Scientist: The target is a lipocalin-like domain-containing protein from Flavobacteriaceae.

Its sequence is: MRPLYTLILCLALFGCKDKIVKSDLNFITGYWEIEKVTLPDGSKKEYPVNTSIDYMEVNNLMGFRKKVQPKFNGTYDTSNDAELFTIYERDGVFFMNYKTELSEWQEKIVSLSKNNLSLKSEDNITYHYKRFEPININ

The starting minibinder is: QPLQAPRVRRFKTLEELRRAIEEARAAGDDFPRGIKLIFEDGSVFELRRQYDLDIAEFLLSRLEQ

The predicted pose of the binder on its target:
């Protein structure tokens, strides 16, 4: 009997927490559709169909976020209500700090990959986005 | 007069809250000013996106049980 099985089992049980690094922040740029929301009590609300898309762009820890509505002819309606944000890191965690004329708030980046983005508000609501790929070409 | 309405609105009944959610939904796709819901236990939920209305409605339906 080899102790190797014990080491492999421990690794398998311990894995899953991916640390977000600064180079991952490039994934934020693009189009995002709300997929589900996790409430503070752990319950969830899912969004299987949504016509409201968020466009985000980031460069050098600065960016903006705005609502866009894709049209079936392959164009987009955009709002003028861009929310400017900065990104900062504290204790190995990245935060998006938004500032508008009327308000300032932040969201923690909980997870970030090519196709998934999760942001946690100060109210402990976690918003789970999936990447939206505009593939409708007449 | 300030152009911004107060960001805090107190509701006396769950029916008033439901009506306020319905009115906000009818008004459009976003909330330029944000809306804070303050519950009796002191918890706060701020609405900034249209889908936050769905979250508020979900919370409301749980309180009605």
């Amino acid at each position: 009997m080899r102790p190797l099985y014990t080491l492999i089992l421990c690794l398998a049980l311990f894995g899953c927490k991916d640390k977000i690094v600064k180079s991952d922040l490039n994934f934020i740029t693009g189009y995002w559709e709300i997929e589900k929301v996790t409430l503070p009590d752990g319950s969830k609300k899912e969004y299987p169909v949504n016509t409201s898309i968020d466009y985000m762009e980031v460069n050098n820890l600065m960016g903006f976020r705005k609502k866009v509505q894709p049209k079936f002819n392959g164009t987009y309606d955009t709002s003028n209500d861009a929310e400017l944000f900065t990104i900062y890191e504290r204790d190995g965690v990245f935060f998006m700090n938004y500032k508008t004329e009327l308000s300032e708030w932040q969201e923690k980046i909980v997870s970030l990959s090519k196709n998934n983005l999760s942001l946690k508000s100060e109210d402990n609501i976690t918003y789970h986005y999936k990447r939206f790929e505009p593939i409708n070409i007449n | 007069q300030p152009l911004q309405a107060p960001r805090v609105r107190r509701f006396k009944t769950l029916e008033e809250l439901r009506r306020a959610i319905e009115e906000a939904r009818a008004a459009g796709d976003d909330f330029p000013r944000g809306i804070k819901l303050i519950f009796e236990d002191g918890s706060v939920f701020e609405l900034r996106r249209q889908y936050d209305l769905d979250i508020a409605e979900f919370l409301l339906s749980r309180l009605e049980q």

Colleague: All the structures and binding outcomes here are computer predictions, not measurements.

Scientist: Would ordering Leu59Met give me a better binder than I have now?

Colleague: Yes, it is predicted to be better, and becomes the parent for further edits. Leu59, in the binder's second helix, only grazes target Leu39, and methionine makes no steady contact. Binder Tyr51 gains contact with target Ser52 but loses a hydrogen bond to target Asp54, leaving no clear explanation.

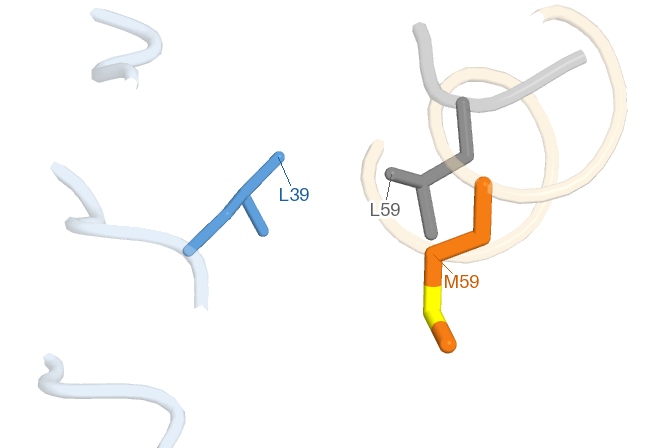
Leu59Met beside target Leu39, with the old side chain gray, the new orange and the target blue. Here and below, any dashes link polar atoms that lie close in one sampled model; the description keeps to bonds found in a majority of the models.

Scientist: Would an Arg49Lys candidate lose grip on the target?

Colleague: Yes, its predicted grip loosens. Binder loop residue Arg49 forms a salt bridge with target Glu83, despite lying against positive target Arg65. Lysine keeps the charge but yields no reliable placement, so arginine's reach or shape may matter.

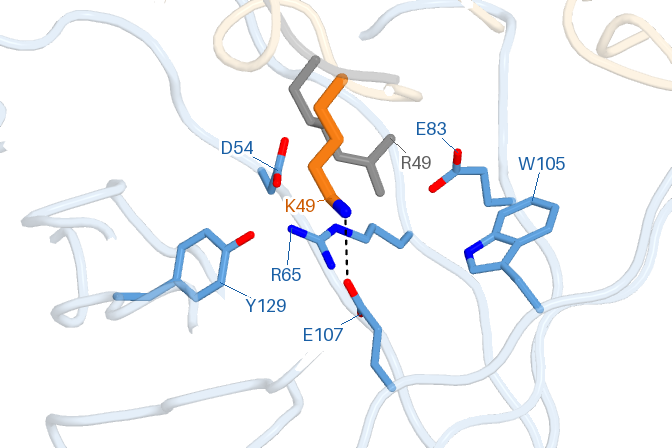
Arg49Lys with target Arg65, Glu83 and Trp105.

Scientist: What would you expect Asp29Pro/Glu46Pro/Asp54Leu to do to binding?

Colleague: Probably nothing, by the predictions, so the parent stays. The binder shifts, losing hydrogen bonds from its loop Asp29 to target Gln69 and its strand Glu46 to target Ser103. Its Pro46 meets target Ile125, its Leu54 lies against target Tyr47, and salt bridges form to target Asp123, perhaps offsetting the losses.

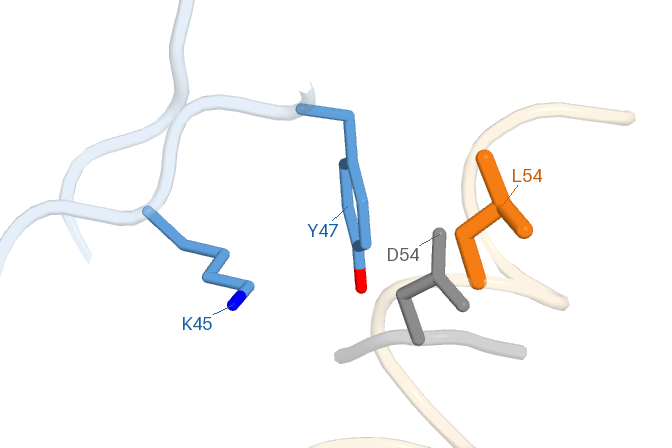
Asp54Leu with target Lys45 and Tyr47.

Scientist: How would binding shift with Asp54Glu?

Colleague: It is expected to weaken greatly. Asp54, in the binder's second helix, rests against target Lys45 and Tyr47. With glutamate, no dependable complex emerges; the longer acidic side chain may fit poorly there.

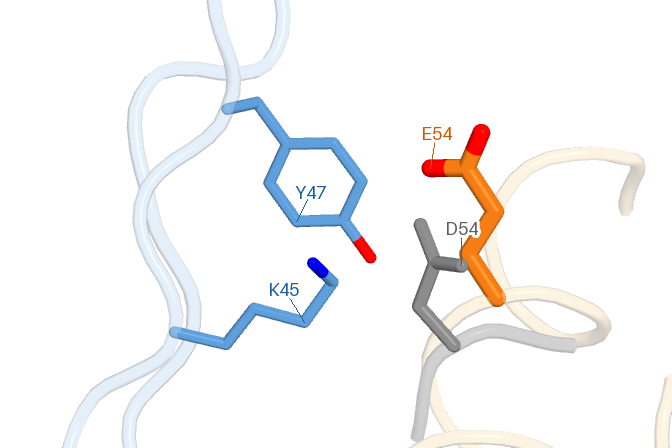
Asp54Glu with target Lys45 and Tyr47.

Scientist: Does Tyr51Trp strengthen or weaken the complex?

Colleague: It weakens the modelled complex severely. Tyr51, in the same helix, nestles among target Ile34, Tyr47, Ser52 and Tyr127, and hydrogen-bonds to target Arg65 and Tyr129. The tryptophan candidate cannot be placed reliably, suggesting its ring is too bulky.

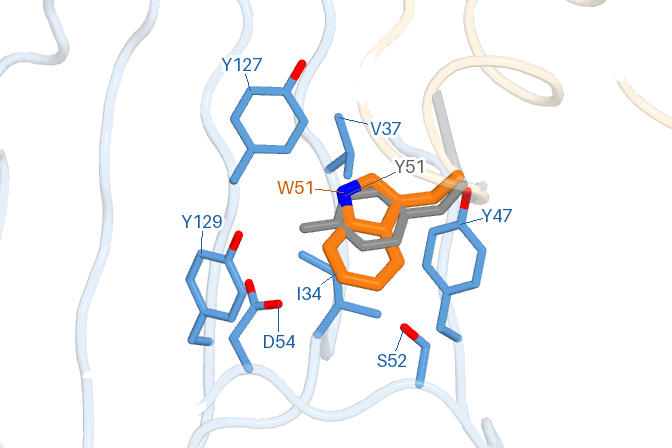
Tyr51Trp with target Ile34, Tyr47, Tyr127 and Tyr129.

Scientist: Is binding lower or higher after Leu3Val?

Colleague: Lower, in the prediction. Leu3 sits in a binder loop with no steady target contact, and the valine candidate's placement is uncertain, so contacts don't explain this.

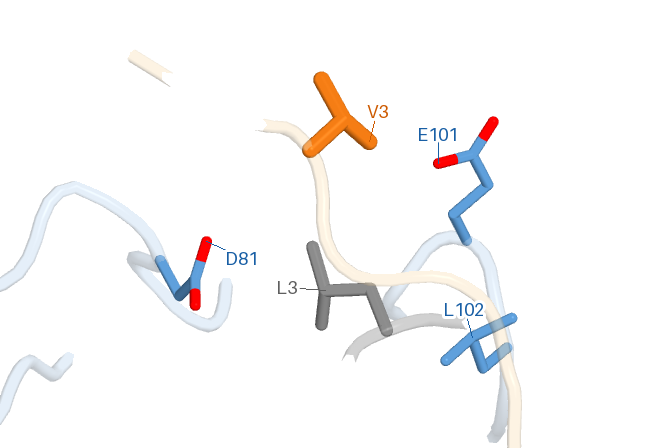
Leu3Val overlaid on the parent's pose, near target Asp81, Glu101 and Leu102.

Scientist: Would Phe58Asn give me a better binder?

Colleague: No, a far worse one is predicted. Phe58, on the binder's second helix, covers target Leu39. Small, polar asparagine probably cannot replace that hydrophobic contact, and no convincing bound arrangement appears.

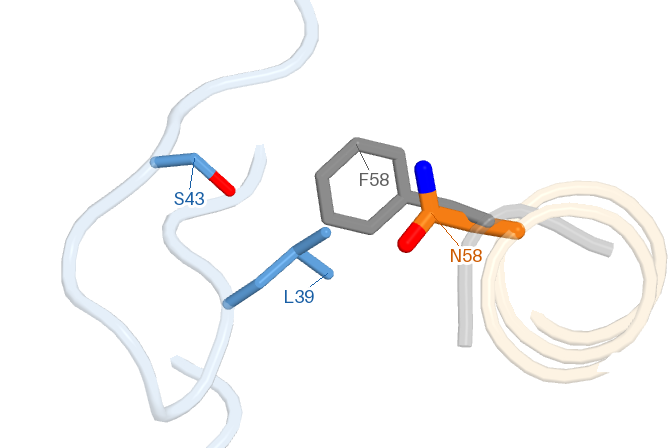
Phe58Asn with target Leu39 and Ser43.

Scientist: Would the binder lose grip with Arg48Tyr?

Colleague: Yes, its grip is expected to loosen. Binder loop residue Arg48 lies against target Trp105, while tyrosine's position is unresolved. A flexible, positive side chain may suit that aromatic surface better than another ring.

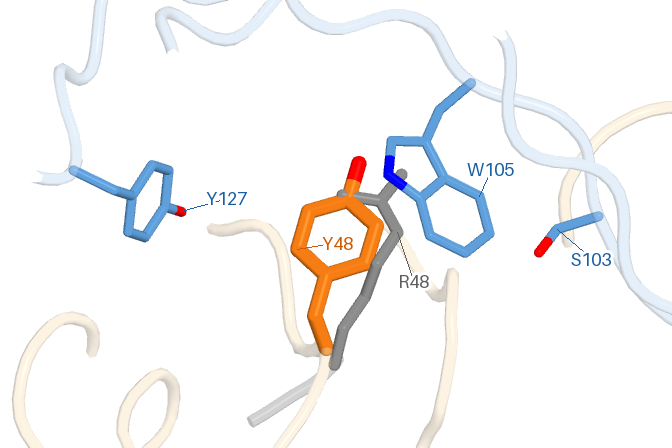
Arg48Tyr with target Ser103, Trp105 and Tyr127.

Scientist: What should Tyr51Arg do to binding strength?

Colleague: Weaken it sharply, the predictions say. Tyrosine's seat among target Ile34, Tyr47 and Tyr127 gives way to an uncertain placement. That largely hydrophobic pocket, beside target Arg65, probably accommodates a positive charge poorly.

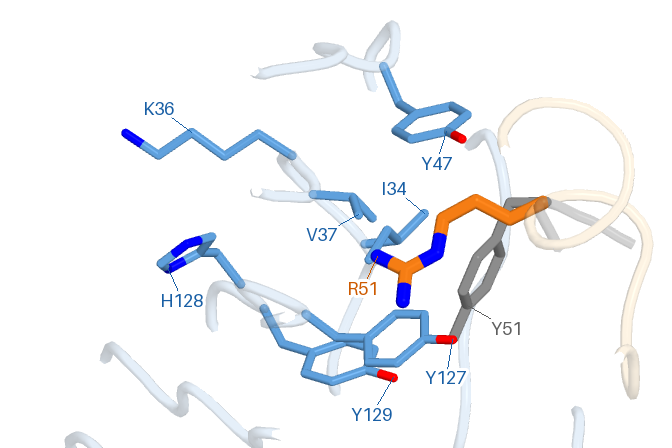
Tyr51Arg overlaid on the parent's pose, with target Ile34, Tyr47 and Tyr127.

Scientist: How would binding shift if the binder took on Glu46Thr?

Colleague: It is predicted to strengthen greatly, making this the parent. In the binder's second strand, Glu46 hydrogen-bonds to target Ser103; threonine instead bonds to target Asp123 through both backbone and side chain. Its short hydroxyl-bearing side chain plausibly suits that carboxylate. The binder also repositions, its Asp30, Pro32 and Arg33 engaging target Lys67, Leu102 and Ser103, respectively.

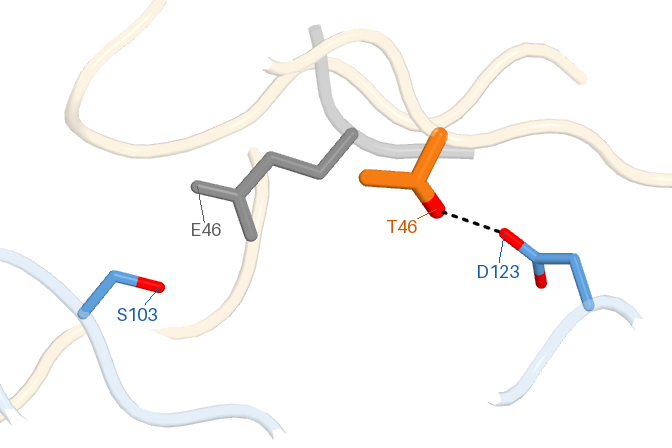
Glu46Thr with target Ser103 and Asp123.

Scientist: Does Asp30Trp/Arg49Asn/Tyr51Asp strengthen or weaken the complex?

Colleague: It weakens the computed complex drastically, leaving no trustworthy arrangement. The edits remove the side chains that form salt bridges with target Lys67 and Glu83, plus the ring against target Tyr47 and Tyr127. Their separate effects cannot be told apart.

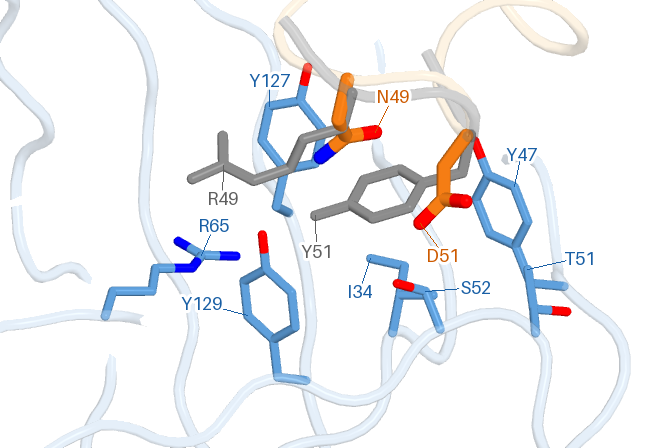
Tyr51Asp and Arg49Asn overlaid on the parent's pose, with target Tyr47, Arg65 and Tyr127.

Scientist: Is binding lower or higher after Pro32Gly?

Colleague: Much lower, as modelled. Binder loop residue Pro32 sits against target Leu102, which glycine only brushes, and the loop's bonds to target Lys67 and Ser103 disappear. Added flexibility may be costly in this particular parent.

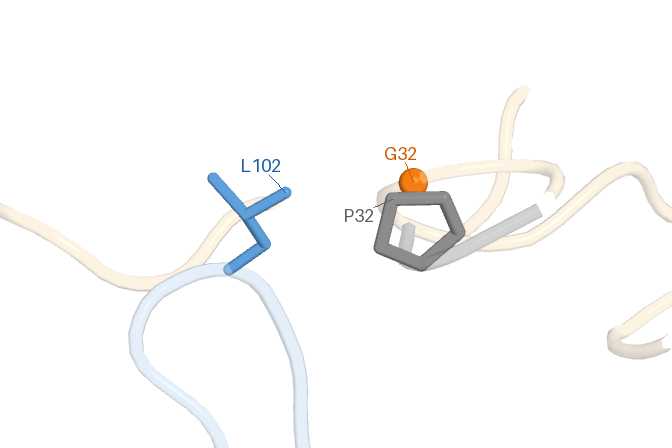
Pro32Gly with target Leu102.

Scientist: Would ordering Pro32Gly/Phe45Val/Met59Leu get me a better binder?

Colleague: Yes, it is predicted to be better, and becomes the parent. Binder Val45 keeps the strand's contact with target Ile125, and position 59 still skims target Leu39. The loop bonds vanish again, but binder Val44 gains contact with target Asp123, and binder Phe58 with target Lys45. Glycine's cost evidently depends on context, and no single edit earns the credit.

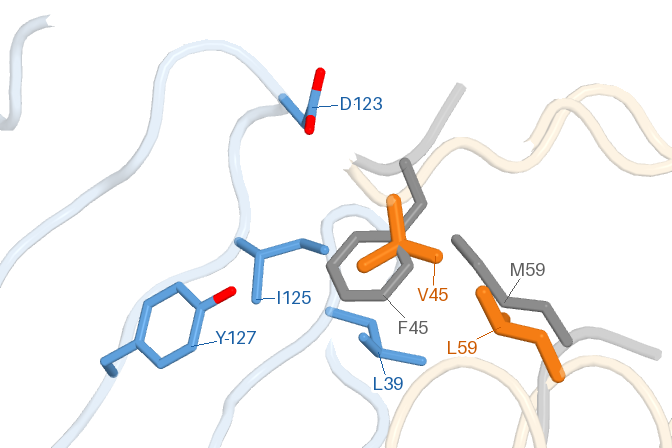
Phe45Val and Met59Leu with target Leu39, Asp123 and Ile125.

Scientist: Would a Glu40Pro/Tyr51Leu/Ile55Val candidate lose grip?

Colleague: No, its predicted grip is about the same, and the parent stays. Binder loop position 40 has no steady contact either way. Leu51 loses tyrosine's hydrogen bonds but still meets target Ile34, Tyr47 and Tyr127, while binder Val55 retains target Val37, Ile125 and Tyr127. Preserved hydrophobic packing may suffice.

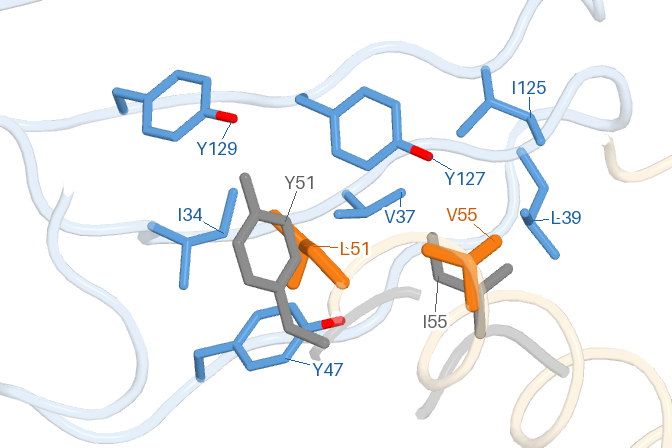
Tyr51Leu and Ile55Val with target Ile34, Val37, Tyr47 and Tyr127.

Scientist: What would you expect from Tyr51Leu alone?

Colleague: Essentially no change in predicted binding, so tyrosine stays. Leucine keeps the backbone hydrogen bond to target Tyr47 and contact with target Tyr47, Ser52 and Tyr127. The lost bonds to target Arg65 and Tyr129 therefore seem less important than a hydrophobic fit.

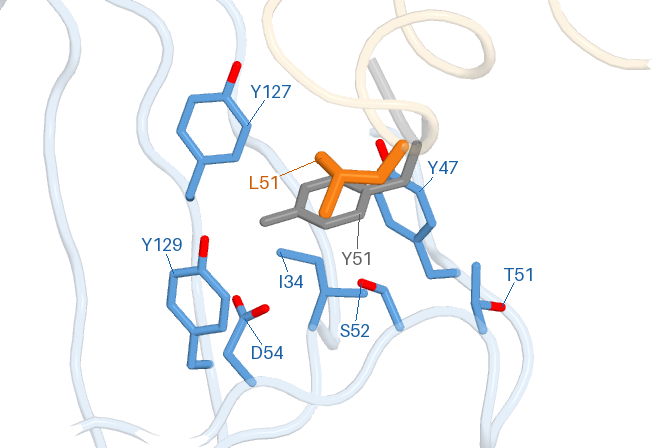
Tyr51Leu with target Tyr47, Ser52, Tyr127 and Tyr129.

Scientist: How would binding shift with Gln4Arg/Val45Phe/Tyr51Glu?

Colleague: It is expected to fall steeply. Binder Arg4 touches target Leu102 but loses glutamine's backbone hydrogen bond there, while binder Phe45 still meets target Ile125. Binder Glu51 gains a salt bridge to target Lys67, but sheds most of tyrosine's packing and approaches negative target Asp54. That mismatch is a plausible cause, though not isolated.

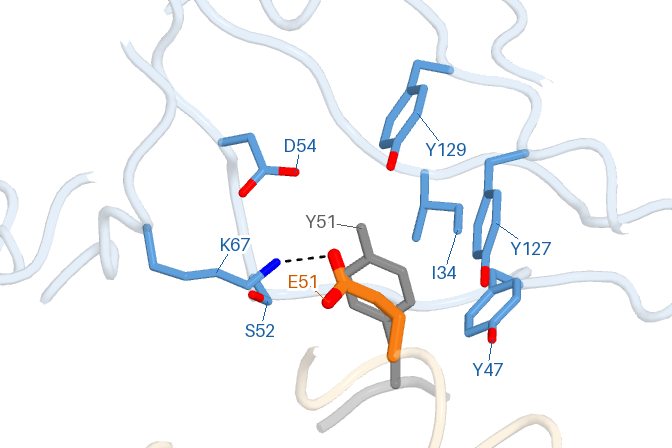
Tyr51Glu with target Ile34, Tyr47, Asp54 and Lys67.

Scientist: Does Ile55Val alone strengthen or weaken the complex?

Colleague: It weakens the predicted complex. Ile55, in the binder's second helix, spans target Val37, Ile125 and Tyr127; valine reaches only Val37. Alongside Glu40Pro/Tyr51Leu it keeps those contacts, so the shorter side chain's fit seems to depend on its surroundings.

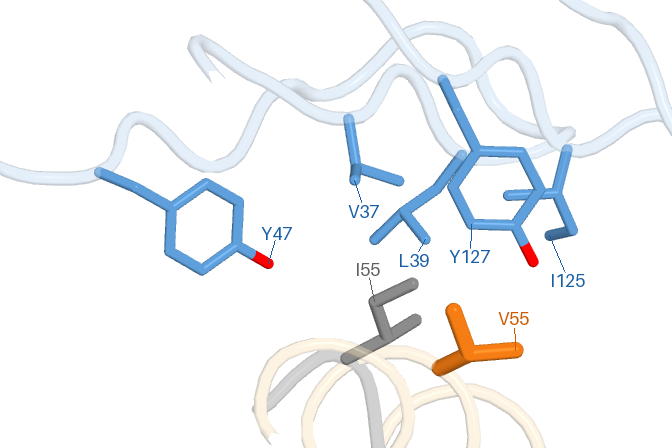
Ile55Val with target Val37, Ile125 and Tyr127.

Scientist: Is binding lower or higher after Arg49Tyr/Asp52Leu/Ile55Ala?

Colleague: Far lower, by prediction, with no credible docking. The binder gives up Arg49's salt bridge to target Glu83, Asp52's hydrogen bond to target Tyr127, and Ile55's bulk against target Val37 and Ile125. Any of these could contribute.

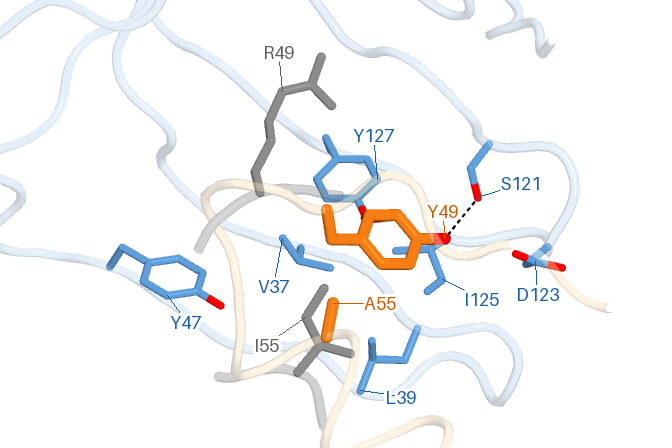
Arg49Tyr and Ile55Ala with target Val37, Ile125 and Tyr127.

Scientist: Which candidate is best overall?

Colleague: The one carrying Pro32Gly/Phe45Val/Glu46Thr, with position 59 back to leucine. It is predicted to bind far better than the start.

Its sequence is: QPLQAPRVRRFKTLEELRRAIEEARAAGDDFGRGIKLIFEDGSVVTLRRQYDLDIAEFLLSRLEQ

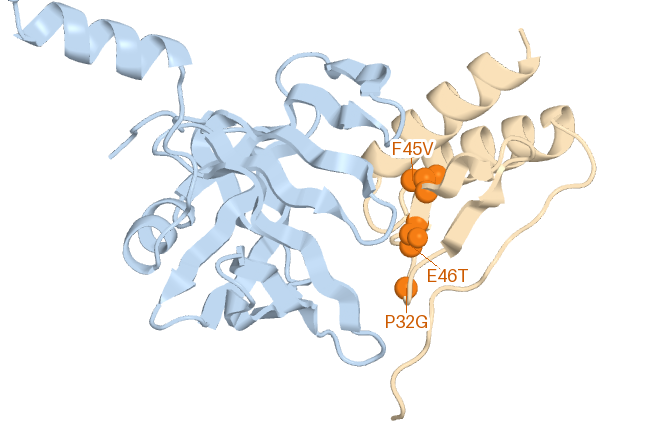
The final complex, target pale blue and binder pale orange, with side chains that differ from the start as orange spheres.

Scientist: What does this target want from a binder?

Colleague: The predictions favor a hydrophobic helix face against the target's strands: tyrosine or leucine at binder position 51 beside target Tyr47 and Tyr127, isoleucine at 55 across target Val37 and Ile125, and phenylalanine at 58 over target Leu39. Around that core, they favor threonine at 46 bonding to target Asp123, arginine at 48 against target Trp105, and arginine at 49 paired with target Glu83.

They disfavor charge or excess bulk at binder position 51, glutamate at 54, a small polar residue at 58, and shortening 55 on its own. Glycine at 32 is favored only in company with Phe45Val/Met59Leu, so those edits are best kept together.